Minibinder design against bacterial gamma-carboxymuconolactone decarboxylase

Target sequence: MTGHTGTSFPESRQFKDPEKQTRQKGAILTLDEEAIRNRTQETAKKLFGKGVKMDPPYLTWKAFDRELANDFSMFITGNLYSRTVLTLPERQMAACAILGAIRATDELKLHVNAALNVGCDPRKLTEIFFQMAPYAGMPAVNEALAVFREVLEEREEWPIARETAP

Starting binder sequence: QSVEEDAALARRLAAEIVDRAERGELTDEEAKAMVERFAEENGWSPPGAYVVVYRYIGQIEDARR

The two are predicted to dock like this:
Amino acid sequence: MTGHTGTSFPESRQFKDPEKQTRQKGAILTLDEEAIRNRTQETAKKLFGKGVKMDPPYLTWKAFDRELANDFSMFITGNLYSRTVLTLPERQMAACAILGAIRATDELKLHVNAALNVGCDPRKLTEIFFQMAPYAGMPAVNEALAVFREVLEEREEWPIARETAP
Amino acid sequence: QSVEEDAALARRLAAEIVDRAERGELTDEEAKAMVERFAEENGWSPPGAYVVVYRYIGQIEDARR
């Protein structure tokens, strides 16, 4: 709350320079939108392009409502996945844990593949799935491991190496 | 437009991108521009178009290996 003495927000800093904003508007729109588009392209190419056989759910969303599909794809695939506080492997490990815990196995398969595509250590994914046990139970763990093995077999990366060579 | 029609449009673009890339006739920036133009022309969001088109690119490349 800024109701004490100062203003929480100097008016001149936000709206004082229309010409600067107009000149920067092209650059601001280009930087923000272009940066999001570059990271979105990288995300789509690295995470979801290789080895994935399922159709993207965007097509189904769009068939129900184009505006909702576009809004949610901008939020999720564009804005959320463009954030860098988590690395791509960290973000995918979190996704795998959540999807495994809620038994969303088709989506889990997509995201296990995405995690491996960005270099996530399969031993870490193993740890993630076993970590689900105290919260989601062993049936969820067993199912997630089955999906994980299926993905590894399709990629010709089964069995998992037990120790990385020096 | 139906899911099948949208998928067919995206698959045609994906095939064109793969063909040009295999001939060494397409940079990553040119592919990006093709997908963005496709999105604008068909009323797709850029993130939606990227995910769909690159999904199909990956499938085409896998099938050709």

All structures and outcomes here were predicted computationally, and none was tested by experiment.

Round 1. In our computational screen, A7S/Q59N was predicted to weaken binding greatly. Binder position 7, in helix 1, remained at the fringe near target Leu59. In helix 3, Gln59 had hydrogen-bonded to the backbone of target Val52, which the shorter asparagine only grazed. Lost reach may explain the result, though the swaps were not separated.

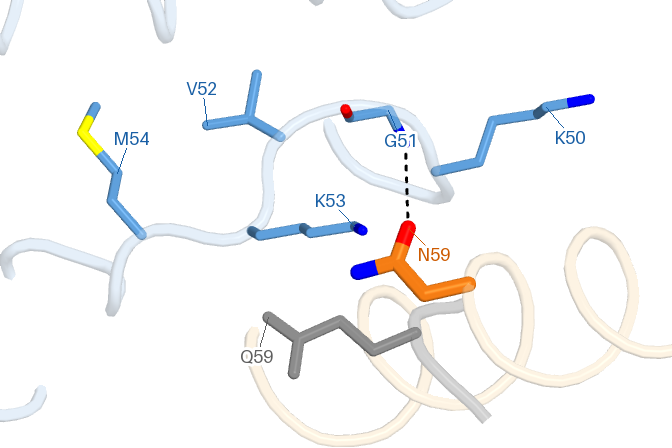
Q59N beside target Gly51, Val52 and Lys53, with the old side chain gray, the new one orange and target residues blue. Throughout, dashed lines are the polar contacts of just the one model drawn; only those that persist from model to model count as bonds in the text.

Round 2. V3A/P47M likely made a looser binder than the starting design. Ala3 retained little of valine's contact with target Leu59. Pro47, early in helix 3, had nestled against target Thr40, Ser73, Met74, Thr77 and Gly78. Methionine reached Ile36 and Arg37 but left Thr77, and the binder's nearby Gly43 lost its backbone hydrogen bond to target Asn70.

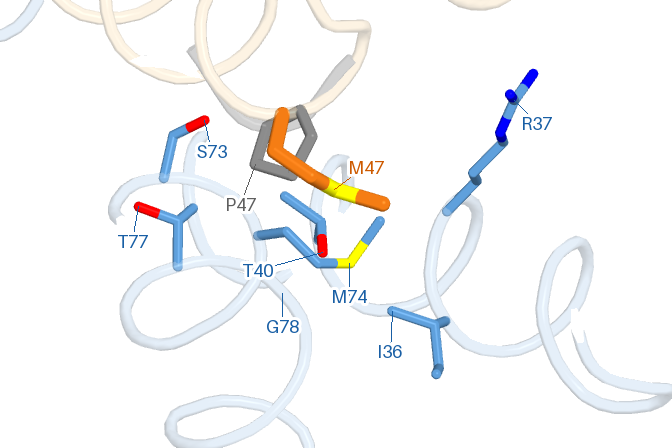
P47M among target Ile36, Arg37, Thr40, Ser73, Met74 and Thr77.

Round 3. P47R/Q59K sharply reduced predicted affinity. The variant could not be placed reliably on the target, so its contacts were unknown. A long, charged arginine plausibly suited proline's snug site poorly, but Lys59 may also have contributed.

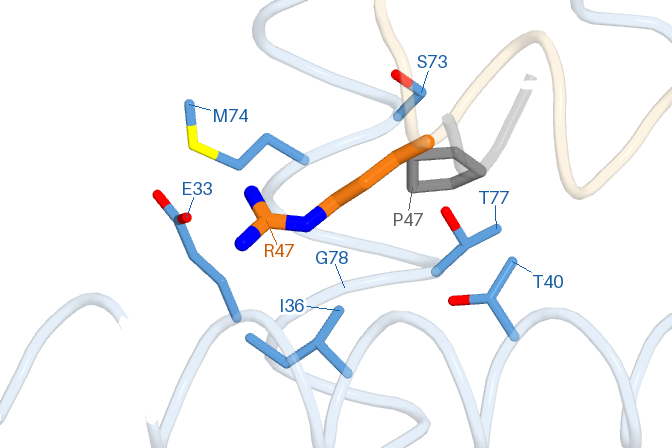
P47R with target Glu33, Thr40, Met74 and Thr77.

Round 4. In silico, the affinity of V3I/A7F fell far below that of the starting design. Both larger helix 1 side chains added contact: Ile3 reached target Ala63 as well as Leu59, and Phe7 lay against Asp55 and Leu59. Binder Tyr54 lost touch with target Ala44, but the contacts did not explain so large a drop.

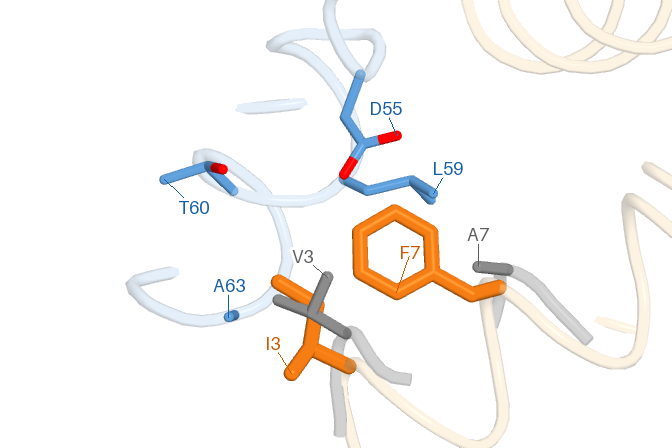
V3I/A7F beside target Asp55, Leu59, Thr60 and Ala63.

Round 5. A7V/V52I was modelled as a weaker binder than the starting design. Val7, like alanine, only brushed target Leu59. In helix 3, binder Val52 had rested on target Pro56, Tyr58 and Leu59, and isoleucine kept only the last two. Target Leu59 also exchanged contact with binder Val3 for Asp6.

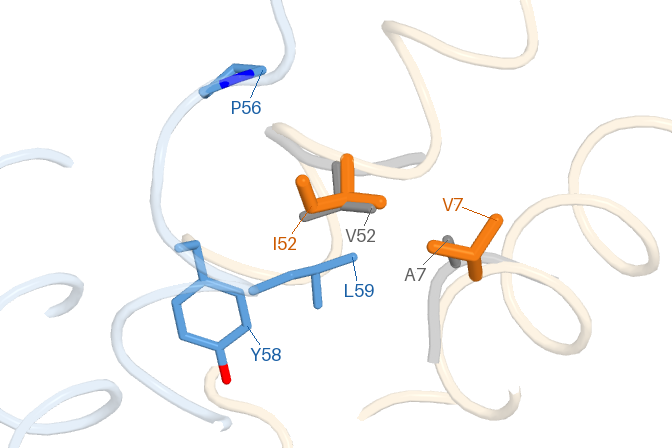
A7V/V52I near target Pro56, Tyr58 and Leu59.

Round 6. V52I alone was predicted to weaken binding. Here isoleucine touched the same target residues as valine, Pro56, Tyr58 and Leu59, so the contacts offered no explanation. This hydrophobic patch may have had little room for the extra carbon.

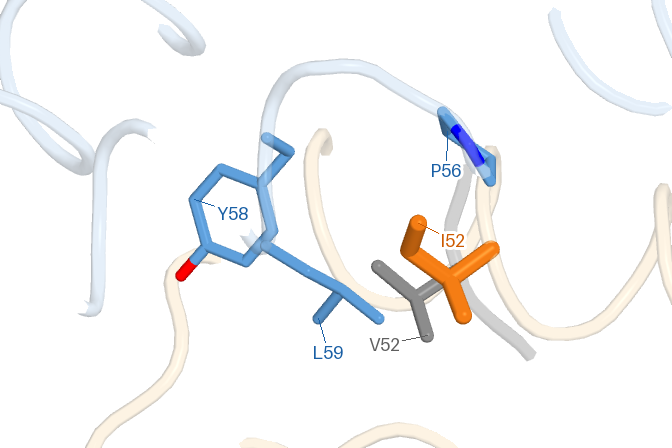
V52I against target Pro56, Tyr58 and Leu59.

Round 7. Y54Q likely loosened binding. Tyr54, in helix 3, had hydrogen-bonded to target Gln41 and lain across Gln41, Ala44 and Lys45. Glutamine kept the last two but lost Gln41, suggesting that this target helix favored tyrosine's combination of a flat ring and a far-reaching hydroxyl.

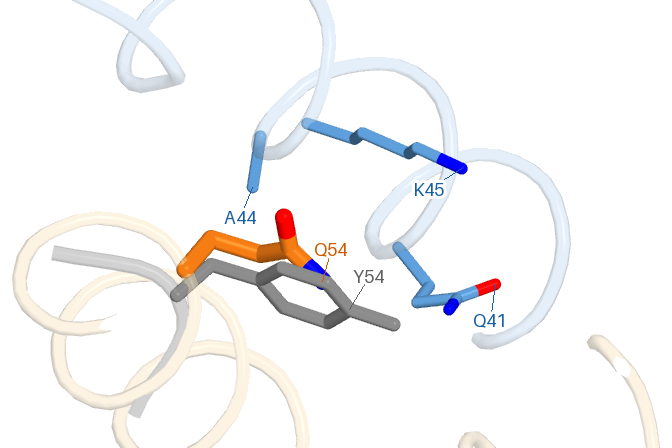
Y54Q beside target Gln41, Ala44 and Lys45.

Round 8. R55E/Y56N lowered predicted affinity substantially. Arg55, in helix 3, had donated hydrogen bonds to the backbone of target Phe48 and Met54 while leaning on Val52 and Pro56. Glutamate, normally unable to donate such bonds, touched only Phe48. Asn56 lost tyrosine's light contact with target Pro56 and Leu59. A negative charge among nonpolar groups and backbone carbonyls may have been costly, although neither swap was tried alone.

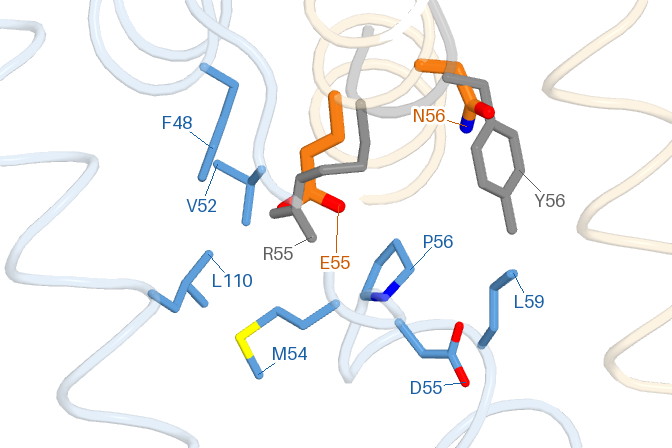
R55E/Y56N near target Phe48, Val52, Met54, Pro56 and Leu59.

Round 9. In silico, the affinity of K32M/Y54Q declined relative to the starting design, still the best design so far. In helix 2, Met32 kept lysine's contact with target Gln41 but not its hydrogen bond to Asn38. Gln54 again missed target Gln41. Since Y54Q had already fared worse alone, methionine's effect was unclear.

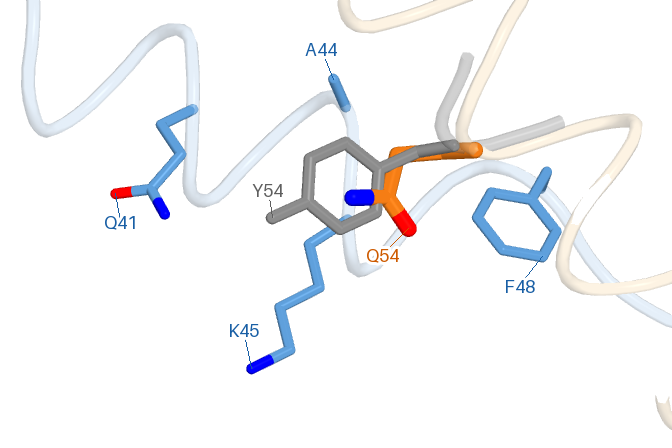
Y54Q with target Gln41, Ala44, Lys45 and Phe48.

Round 10. V51L was modelled as a stronger binder and became the best design so far. From the middle of helix 3, valine had reached only target Thr77, whereas leucine also met Ala44, Phe48 and Pro56. The longer nonpolar side chain probably filled a hydrophobic hollow. Elsewhere, binder Gly43 gained a backbone hydrogen bond to target Arg66, while binder Asp62 lost its bond to the backbone of target Gly51.

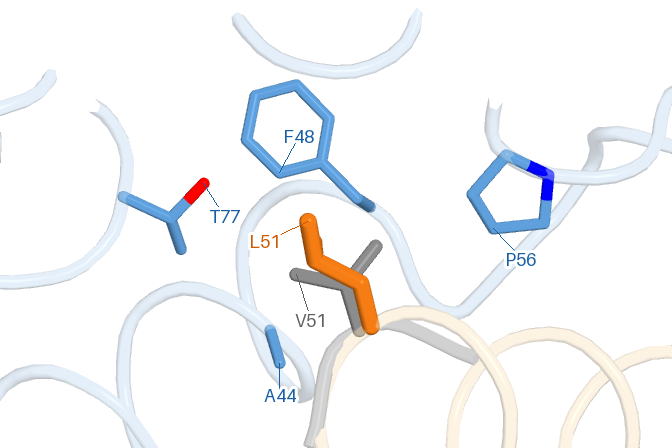
V51L among target Ala44, Phe48, Pro56 and Thr77.

Round 11. Y54W/Y56S, made on the V51L design, was predicted to weaken binding greatly. Like glutamine, Trp54 kept target Ala44 and Lys45 but lost Gln41, so an aromatic ring alone did not reproduce tyrosine's contacts. Binder Tyr56 had by then been hydrogen-bonding to target Asp55, whereas serine made no lasting contact. Either loss could have mattered.

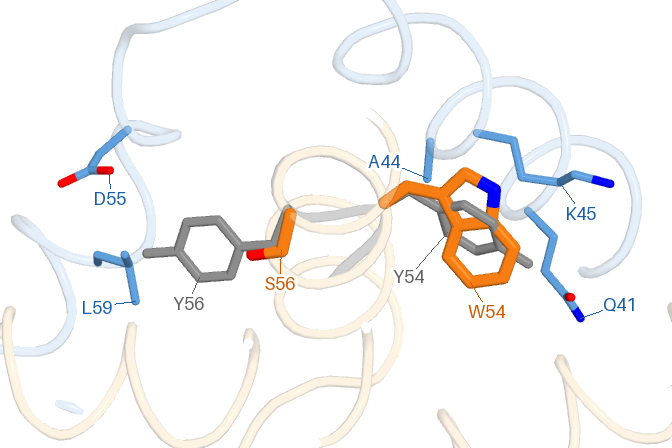
Y54W/Y56S beside target Gln41, Ala44, Lys45, Asp55 and Leu59.

Round 12. Y54R/D62N likely made a much looser binder than the best design so far, and its position on the target was too uncertain to read contacts from. Arginine may have placed a positive charge near target Lys45 while giving up tyrosine's fit against Gln41. Asp62 had only skimmed target Gly51, but its swap could not be ruled out.

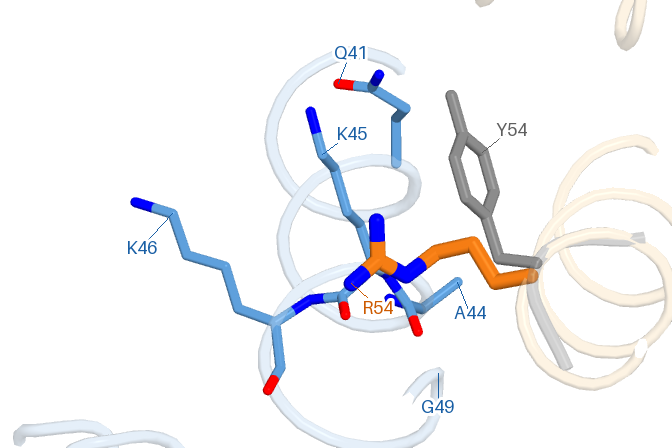
Y54R overlaid on the earlier design's pose, near target Gln41, Ala44, Lys45 and Lys46.

Round 13. P47D markedly reduced predicted affinity. Aspartate kept most of proline's neighbors and hydrogen-bonded to target Thr40, but lost Gly78. The new bond probably could not repay the cost of burying a charge and replacing a rigid ring suited to the start of a helix.

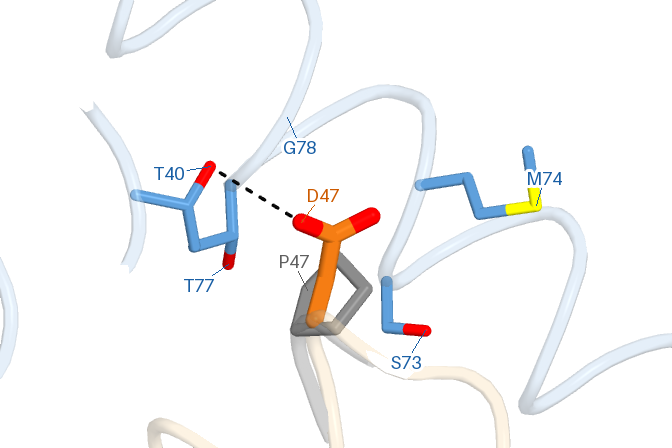
P47D among target Thr40, Ser73, Met74, Thr77 and Gly78.

Round 14. In silico, the affinity of K32M/R55V improved over the V51L design, and both swaps were carried forward. Met32 traded the hydrogen bond to target Asn38 for packing along Arg37, Asn38 and Gln41, and binder Glu29 gained a salt bridge to target Arg37. Val55 gave up arginine's backbone hydrogen bonds but stayed against target Val52 and Pro56. Those bonds thus seemed dispensable, and position 55 appeared to accept a small nonpolar residue. Neither swap could be credited individually.

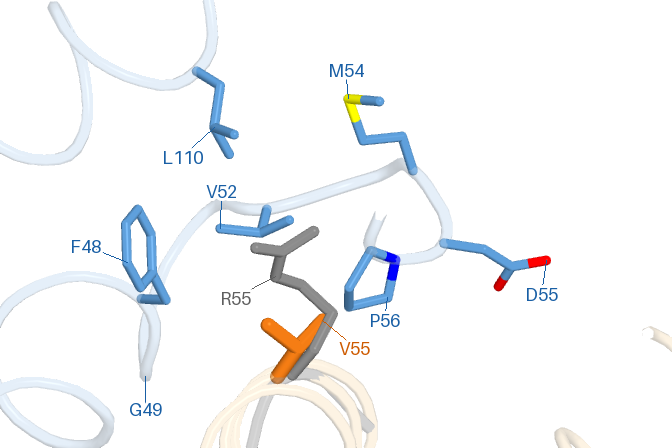
R55V near target Phe48, Val52, Met54 and Pro56.

Round 15. E36R was modelled as a weaker binder than the best design so far. Glu36, in helix 2, had formed a salt bridge with target Arg37, and the swap put two positive charges close together. Binder Glu29 and Met32 also lost their contacts with that arginine, consistent with repulsion.

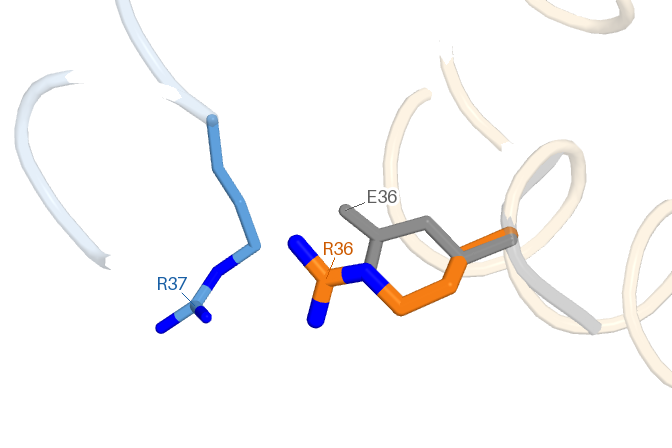
E36R facing target Arg37.

Round 16. G48A/D62E was predicted to strengthen binding, and both swaps were kept. In helix 3, glycine had only grazed target Tyr58 and Ser73, whereas alanine's methyl group settled against Tyr58. Alanine also generally stabilizes helices. Glu62 preserved the hydrogen bond to the target Gly51 backbone that Asp62 had regained in round 14. Binder Leu51 recovered contact with target Thr77, while binder Ser45 lost a backbone hydrogen bond to target Tyr58. The added packing may have helped, but the swaps were tested only together.

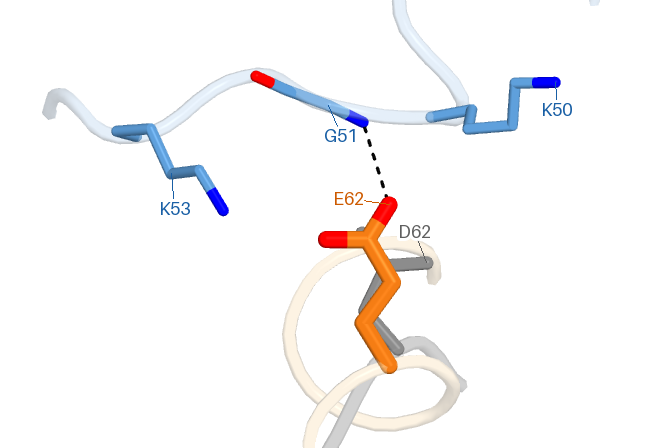
D62E beside target Lys50, Gly51 and Lys53.

Round 17. P47Q likely made a far looser binder than the best design so far. Glutamine still touched target Thr40, Met74 and Thr77 but lost Gly78. As even this uncharged replacement fared poorly, proline's compact shape and rigidity probably mattered beyond any penalty for charge.

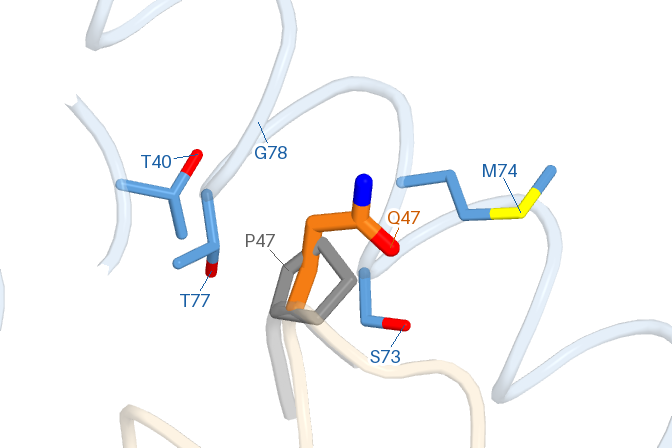
P47Q with target Thr40, Ser73, Met74, Thr77 and Gly78.

The best design overall came from round 16 and carried K32M/G48A/V51L/R55V/D62E. It was predicted to bind far better than the starting design, with a confidently modelled interface.

Final binder sequence: QSVEEDAALARRLAAEIVDRAERGELTDEEAMAMVERFAEENGWSPPAAYLVVYVYIGQIEEARR

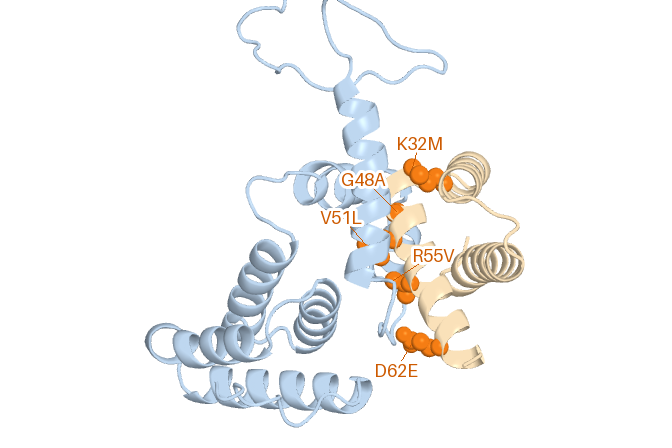
The final complex, with the target pale blue, the binder pale orange and side chains that differ from the start as orange spheres.

The predictions favored a closely fitted, largely nonpolar face on binder helix 3. This meant proline at 47 against target Thr40, Met74, Thr77 and Gly78, leucine at 51 reaching Phe48 and Pro56, and valine at 52 on Pro56, Tyr58 and Leu59. Tyrosine was preferred at 54, facing target Gln41, and an acidic residue at 36, facing Arg37. Met32, Ala48, Val55 and Glu62 were supported only as members of pairs.

The best model also kept hydrogen bonds from binder Tyr56 to target Asp55 and from binder Gln59 to the target Val52 backbone, though neither position was varied alone. The binder's Gly43, Trp44 and Ser45 loop, never altered, lay along target Tyr58, Leu59, Lys62, Asn70, Ser73 and Met74.

The predictions argued against replacing binder Pro47 or Tyr54, enlarging Val52 to isoleucine, and placing a positive charge at 36. Less certainly, they disfavored an acid at 55, small polar residues at 56, and added bulk at 3 and 7.